A minibinder against NAD synthetase

The target was NAD synthetase from Acetobacteraceae, possibly a single domain of it. Its site combined a helical surface with neighbouring loops and strands.

Target sequence: MAKLHFNGHWKSEFTEDEILASEGFVYLITNTLTGEKYVGRKYVWSKRTQKVPNKIRKKHLRVESNWRSYSGSSKDLTSAIASNGKDNYAFEILSIHPTRSETNFAELQEQVDRRVLSALNDNGEYEYLNKNILGRYFRKR

Starting binder, 67 residues: MDDDDLDDELFRLLDRIMKRYMKKQGVDVDSPDFTAILLEAAEEAWREYQARRARRRRRRSRRSASH

Structure prediction before any mutation:
Amino acid sequence: MAKLHFNGHWKSEFTEDEILASEGFVYLITNTLTGEKYVGRKYVWSKRTQKVPNKIRKKHLRVESNWRSYSGSSKDLTSAIASNGKDNYAFEILSIHPTRSETNFAELQEQVDRRVLSALNDNGEYEYLNKNILGRYFRKR
Amino acid sequence: MDDDDLDDELFRLLDRIMKRYMKKQGVDVDSPDFTAILLEAAEEAWREYQARRARRRRRRSRRSASH
């Protein structure tokens, strides 16, 4: 079994060095009280533009993103975390990827494999908070 | 957050292919075949994306070799 690591609030089989060597990761956030889940992605690195003194052109820098504390992009999820308390949520990195395109593709595969738009729990309620895939394929209800 | 990070070539390809598949088969997100169709479209988009990148690399090599 792979060793379990914690980086920020993220639990995973990946070391900090492995995450920092990647461009992004696919994650799962779970409400431990209800079992409700969210699948998303996060880029590890961002572009920062720096103005070069006495030059017209700008310089682009690779800077570490806020991935260590990131709690997802869904307003419903971030509101729920704020209301219920972060300690009631589990944050897990599922996979790391060497490019943004591969990260995006892996997120798509994970969301589709989990049927995030249609999966129901034992109570007949949606298992996932995800309401769309890629901002293009939306849950009807 | 806007979709600038999602406006890459791969996802433009997927969107076009998926629209074609859904229209041809009369499928929407509630259809039982949605997942299979989306996976098929994603695989086609990935293959085409990689093919386009390979063609761009070959064109760069030919231009360099011609000098």

The target's helical surface included polar S101 and N104 beside hydrophobic F105, L108 and V112. Its loops carried R115, I133, L134, R136, Y137, F138 and K140, and its strands R41 and Y43. All structures and effects on binding here were computed, not measured.

Candidate 1, D to E at position 3, yielded a binder predicted to grip the target about as firmly as the starting design, which served as the baseline. The mutation lengthened an acidic loop side chain and kept its charge. Neither version could be placed reliably on the target, so there were no contacts to compare, and the mutation was dropped.

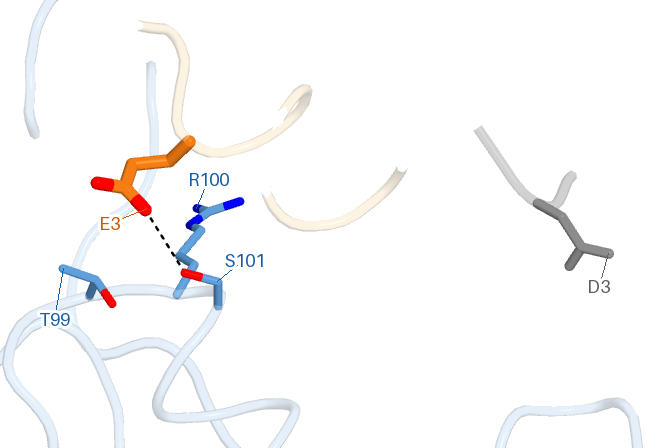
D to E at binder position 3 near target T99, R100 and S101, with the old binder laid onto the new pose, the old side chain gray, the new one orange and target residues blue. The close-ups each come from a single predicted structure, whose polar contacts are dashed; some don't hold up in repeat predictions, and the text doesn't count them.

With L to A at positions 6 and 14 and M to R at position 22, candidate 2 was expected to bind much as before. Two leucines were trimmed, in a loop and in helix 1, and a hydrophobic side chain in that helix became charged. The binder's placement remained uncertain, and the baseline stood.

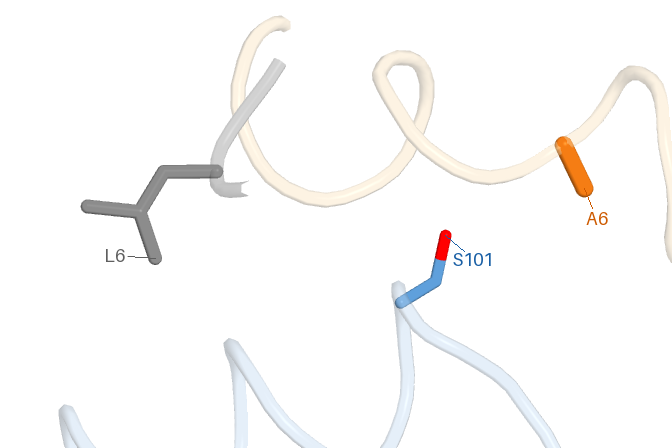
L to A at binder position 6 near target S101, with the old binder laid onto the new pose.

Candidate 3, D to T at position 30: predicted binding held steady versus the baseline. Replacing this loop carboxylate with a neutral, branched side chain did not produce a dependable binding mode, and the candidate was set aside.

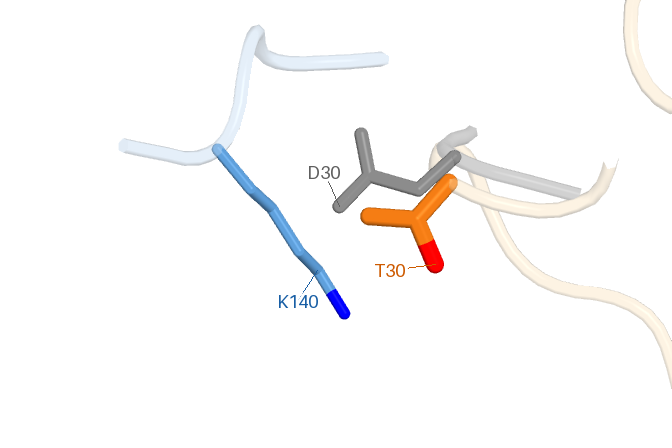
D to T at binder position 30, shown with target K140.

Candidate 4 combined D to N at position 5, L to F at position 6 and D to S at position 15, yielding a modelled grip about as firm as the baseline's. In the binder's loop, F6 rested against target N104, while N5 found no lasting partner. S15, in helix 1, grazed target R136 and Y137. These contacts brought no clear advantage, and none of the mutations was kept.

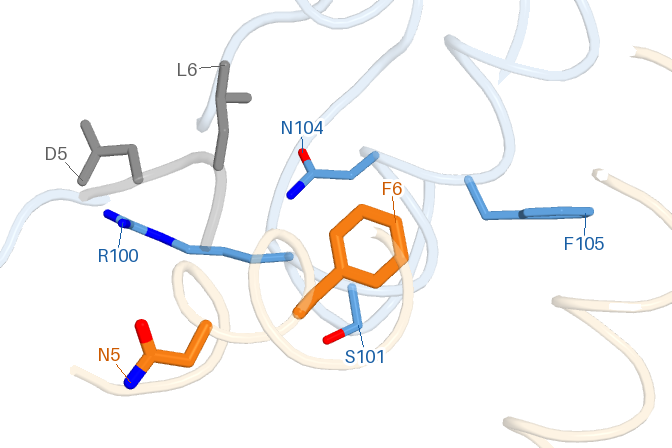
L to F at binder position 6 and D to N at position 5 near target R100, S101, N104 and F105, with the old binder laid onto the new pose.

With V to M at position 29, candidate 5 was predicted to bind much like the baseline. Methionine gave this loop a longer, more flexible hydrophobic side chain, but where the binder sat was still unresolved. Valine stayed.

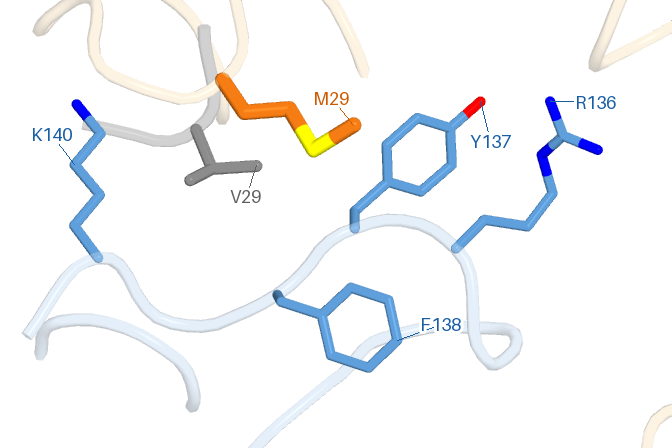
V to M at binder position 29, shown with target R136, Y137, F138 and K140.

Candidate 6, D to E at position 8, F to I at position 34 and A to I at position 42: computed binding stayed level with the baseline. A loop acid grew longer, while helix 2 lost an aromatic ring at one position and gained bulk at another. No trustworthy arrangement emerged in which to judge them, and all three were dropped.

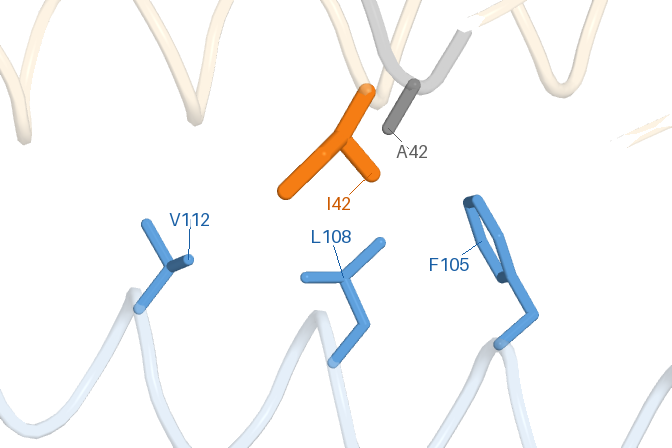
A to I at binder position 42, shown with target F105, L108 and V112.

Candidate 7, F to I at position 11, gave a binder expected to hold the target about as firmly as the baseline did. The isoleucine, in helix 1, lay against target R136, whose long side chain offers some nonpolar surface. That contact came without an overall gain, so the starting design remained the baseline.

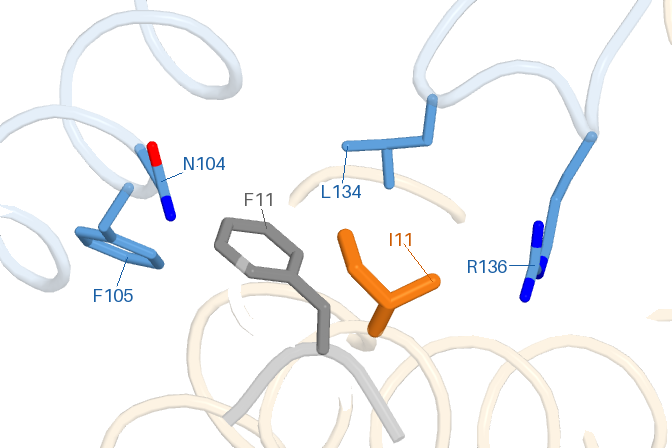
F to I at binder position 11, shown with target N104, F105, L134 and R136.

With L to F at position 10, F to L at position 11 and D to T at position 30, candidate 8 was predicted to bind far more avidly. Where the baseline had no reliable placement, helix 1 now set F10 against target S101, N104 and F105, and L11 against target N104. The binder's loop residue T30 met target K140.

Moving the aromatic ring one position along plausibly turned it toward a surface it could cover well, including the ring of target F105. The threonine had made no clear difference alone, and the other two mutations were not tested separately, so the credit belonged to the set. All three entered the baseline.

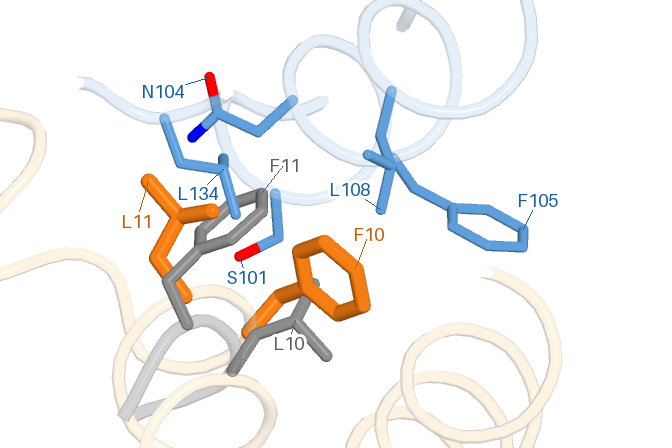
L to F at binder position 10 and F to L at position 11, shown with target S101, N104, F105, L108 and L134.

Candidate 9, D to E at position 5, A to G at position 42 and R to A at position 60: predicted binding held steady versus the new baseline. The binder's D5 had formed a salt bridge with target R41 and a hydrogen bond to target Y43, whereas the longer E5 only brushed R41. In helix 2, G42 retained little of alanine's packing against target F105 and L108, and position 60 had no persistent contact in either form. A level result could have concealed opposing effects. The combination was not adopted.

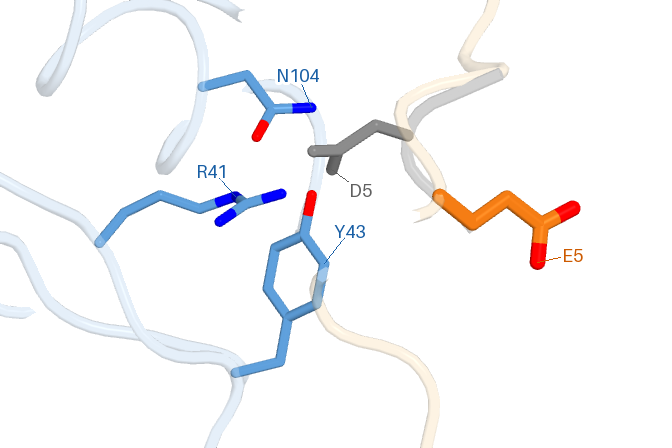
D to E at binder position 5, shown with target R41, Y43 and N104.

Candidate 10, A to G at position 42 alone, yielded a binder predicted to grip more firmly than the baseline. Losing the methyl group left only glancing contact with target F105 and L108. Elsewhere, binder L11 gained packing against target R136 and binder E43 against target F105, while binder L14 parted from target L134 and binder V29 from target Y137.

Glycine usually costs a helix some stability, but here it may have made room for helix 2 to settle differently over target F105. The result also suggested that the other mutations in candidate 9 had cancelled a benefit, most plausibly through the lost D5 contacts. G42 joined the baseline.

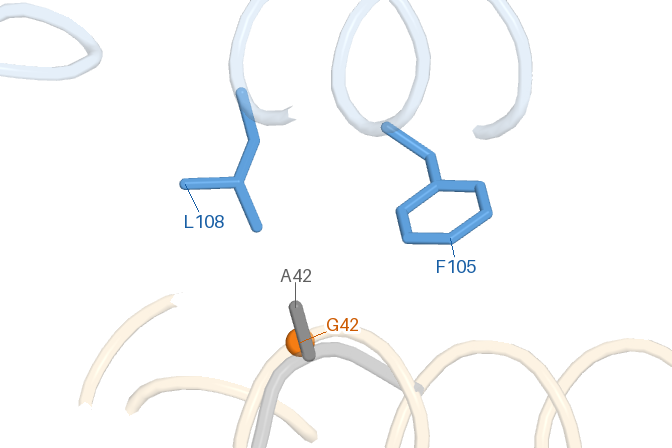
A to G at binder position 42, shown with target F105 and L108.

With D to Q at position 8, candidate 11 was expected to bind far less avidly. The loop aspartate had nestled against target S101, hydrogen bonding to that residue, including its backbone, and to target N104. Glutamine, longer and neutral, kept no stable contact. The binder shifted, its D5 losing target R41 and Y43 and its L11 losing target N104, although its V29 regained target Y137. The short carboxylate appeared to anchor this end of the binder, and D8 was retained.

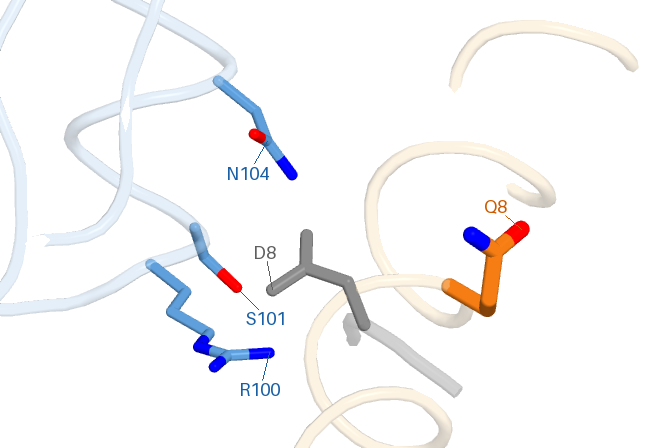
D to Q at binder position 8, shown with target R100, S101 and N104.

Candidate 12, D to S at position 2, F to H at position 10 and G to Q at position 42: predicted binding deteriorated sharply versus the baseline. Previously, binder D2 had skimmed target Y43, and G42 had lightly touched target F105 and L108. Binder F10 had covered target S101, N104 and F105, with a backbone hydrogen bond to S101. Now the binder could no longer be placed with confidence. A more polar ring at 10 or crowding at 42 could have been responsible, but the effects were not separable. The baseline stood.

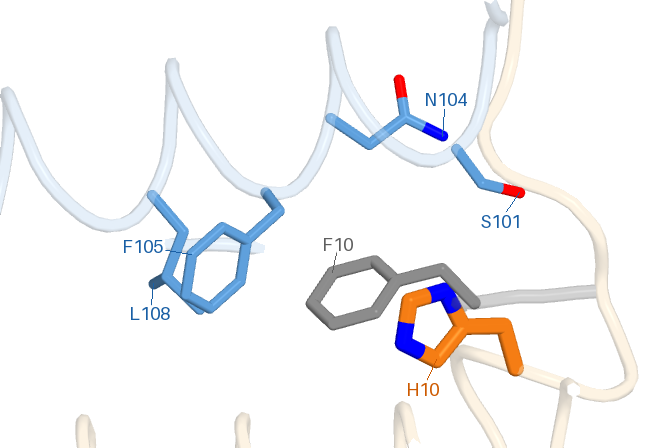
F to H at binder position 10, shown with target S101, N104, F105 and L108.

Candidate 13 carried T to S at position 30, F to M at position 34 and Y to F at position 49, yielding a computed grip about as firm as the baseline's. Each replacement kept its partner on the target: K140 for S30, Y137 for M34 and S101 for F49. Binder L14 picked up target Y137, while binder L38 and E43 lost target L108 and F105, respectively. The threonine methyl, phenylalanine ring and tyrosine hydroxyl thus seemed dispensable in this combination. Nothing was carried forward.

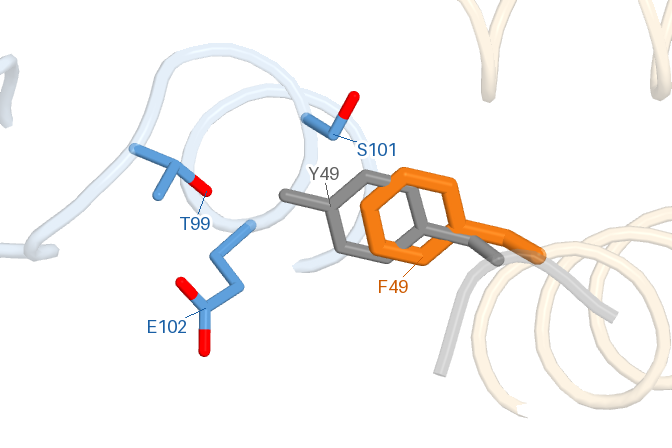
Y to F at binder position 49, shown with target T99, S101 and E102.

With T to N at position 35, candidate 14 was predicted to bind more avidly. Threonine, in helix 2, had scarcely reached target V112 and I133, whereas asparagine packed against target V112 and R115. The binder's V29 also gained contact with target Y137 and F138. The amide's extra reach probably suited this partly polar edge of the site and may have helped seat the preceding binder loop. N35 joined the baseline.

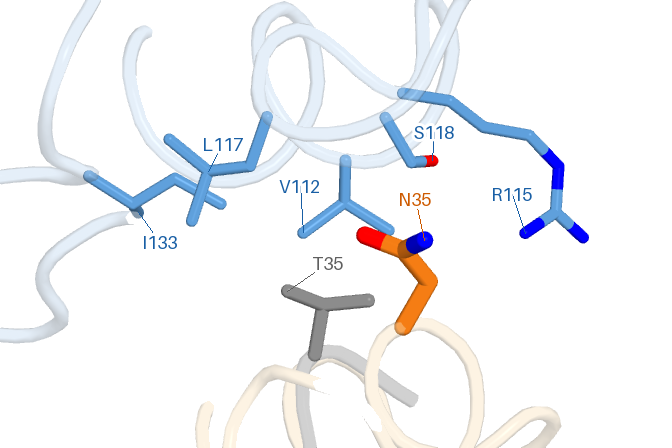
T to N at binder position 35, shown with target V112, R115, L117, S118 and I133.

Candidate 15, D to V at position 7: modelled binding was essentially unchanged from the baseline. Neither side chain engaged the target consistently. Binder D8 gained a hydrogen bond to the backbone of target S101, and binder L11 lost its packing with target L134. Unlike its neighbour at position 8, this loop acid appeared to contribute little. The mutation was not kept.

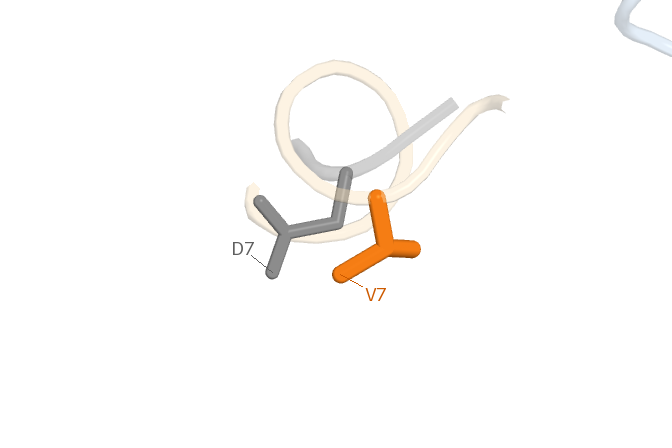
D to V at binder position 7, with no target residue close enough to be drawn.

Candidate 16, F to P at position 10, yielded a binder predicted to grip less firmly than the baseline. Phenylalanine had spanned target S101, N104 and F105, but proline made only faint contact with S101. Binder D5 lost target R41 and Y43, and binder L11 lost target R136. A new backbone hydrogen bond from binder M1 to target S73 and packing of binder L6 against target R41 did not compensate. Loss of the broad aromatic surface was a likely cause, though proline's constrained backbone could also have contributed. F10 stayed.

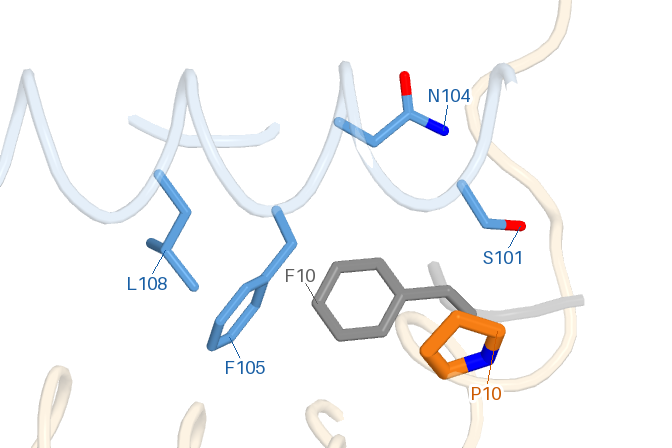
F to P at binder position 10, shown with target S101, N104, F105 and L108.

With D to L at position 2, D to E at position 8 and D to S at position 28, candidate 17 was expected to bind far less avidly. All three loop positions disengaged. Binder D2 and D28 had only grazed target Y70 and K140, respectively, but D8 had hydrogen bonded to target S101 and N104. Binder D5 again lost target R41 and Y43, while binder D4 gained packing and a salt bridge with target K47. The resemblance to candidate 11 suggested that length mattered at position 8 even with the charge preserved, although glutamate was not tested alone. The candidate was discarded.

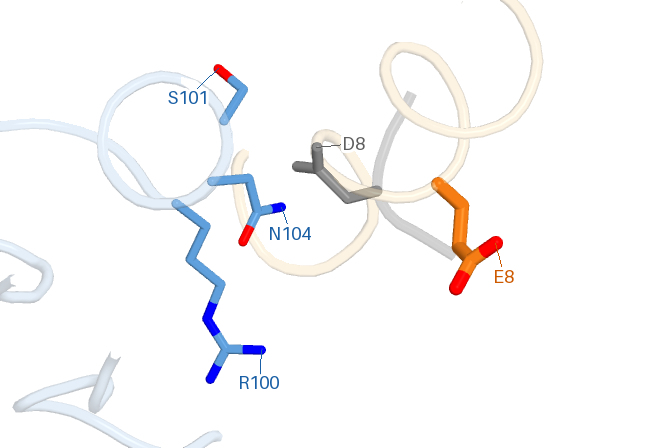
D to E at binder position 8, shown with target R100, S101 and N104.

Candidate 18, L to K at position 39: predicted binding held steady versus the baseline. Leucine, in helix 2, had made marginal contact with target Q109 and V112. Lysine lay along V112 and formed a salt bridge with target D113. Binder L14 also gained packing with target L108, and binder N35 a hydrogen bond to the backbone of target V112. The added contacts did not explain the level outcome, though the cost of stripping water from charged groups may have offset them. Leucine stayed.

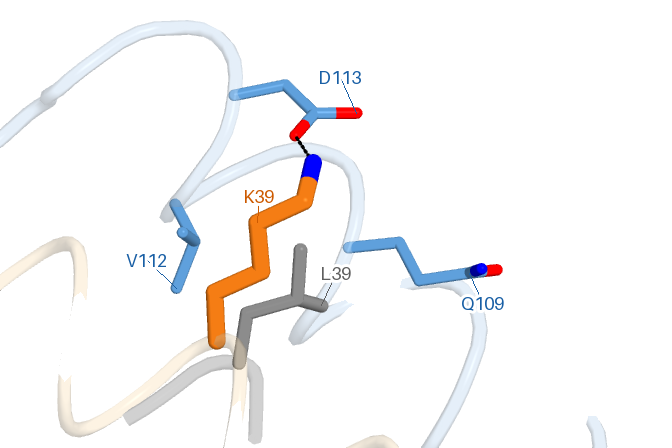
L to K at binder position 39, shown with target Q109, V112 and D113.

The best design overall was candidate 14, which had a confidently modelled interface and far better predicted binding than the start. It carried L to F at position 10, F to L at position 11, D to T at position 30, T to N at position 35 and A to G at position 42.

Final sequence: MDDDDLDDEFLRLLDRIMKRYMKKQGVDVTSPDFNAILLEAGEEAWREYQARRARRRRRRSRRSASH

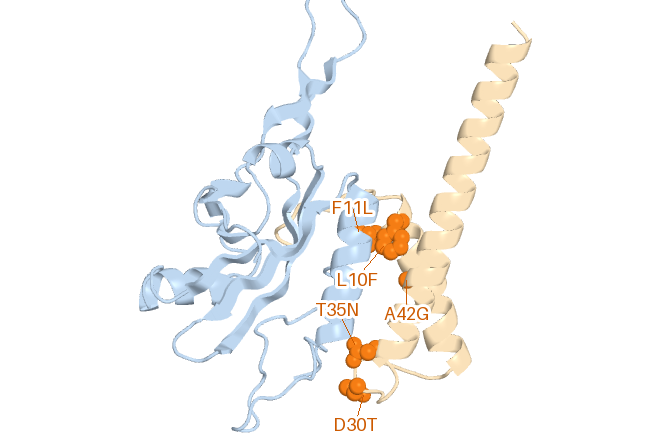
The whole final complex, with the target pale blue, the binder pale orange and the side chains that differ from the start as orange spheres.

For this target, the predictions favored a binder with short acids ahead of a hydrophobic helix face. Binder D8 hydrogen bonded to target S101 and N104, and binder D5, whose importance was less directly tested, paired with target R41 and Y43. Phenylalanine at 10 covered target S101, N104 and F105, while leucine at 11 reached target N104, L134 and R136. Helix 2 was best served by glycine at 42, facing target F105 and L108, and asparagine at 35, against target V112 and R115.

The favored design also surrounded target Y137 with the binder's hydrophobic M18, M22, V29, F34 and L38. Binder D15 formed a salt bridge with target R136, T30 met target K140, W46 covered target S101, E102 and F105, and Y49 lay against target S101. Their individual contributions were not established, and positions 30, 34 and 49 tolerated similar side chains. Extra hydrophobicity at 7 and a salt bridge from 39 offered no predicted gain. The predictions argued against lengthening the side chain at 8, replacing the phenylalanine at 10 with proline and, less certainly, lengthening the acid at 5 or combining a polar ring at 10 with bulk at 42.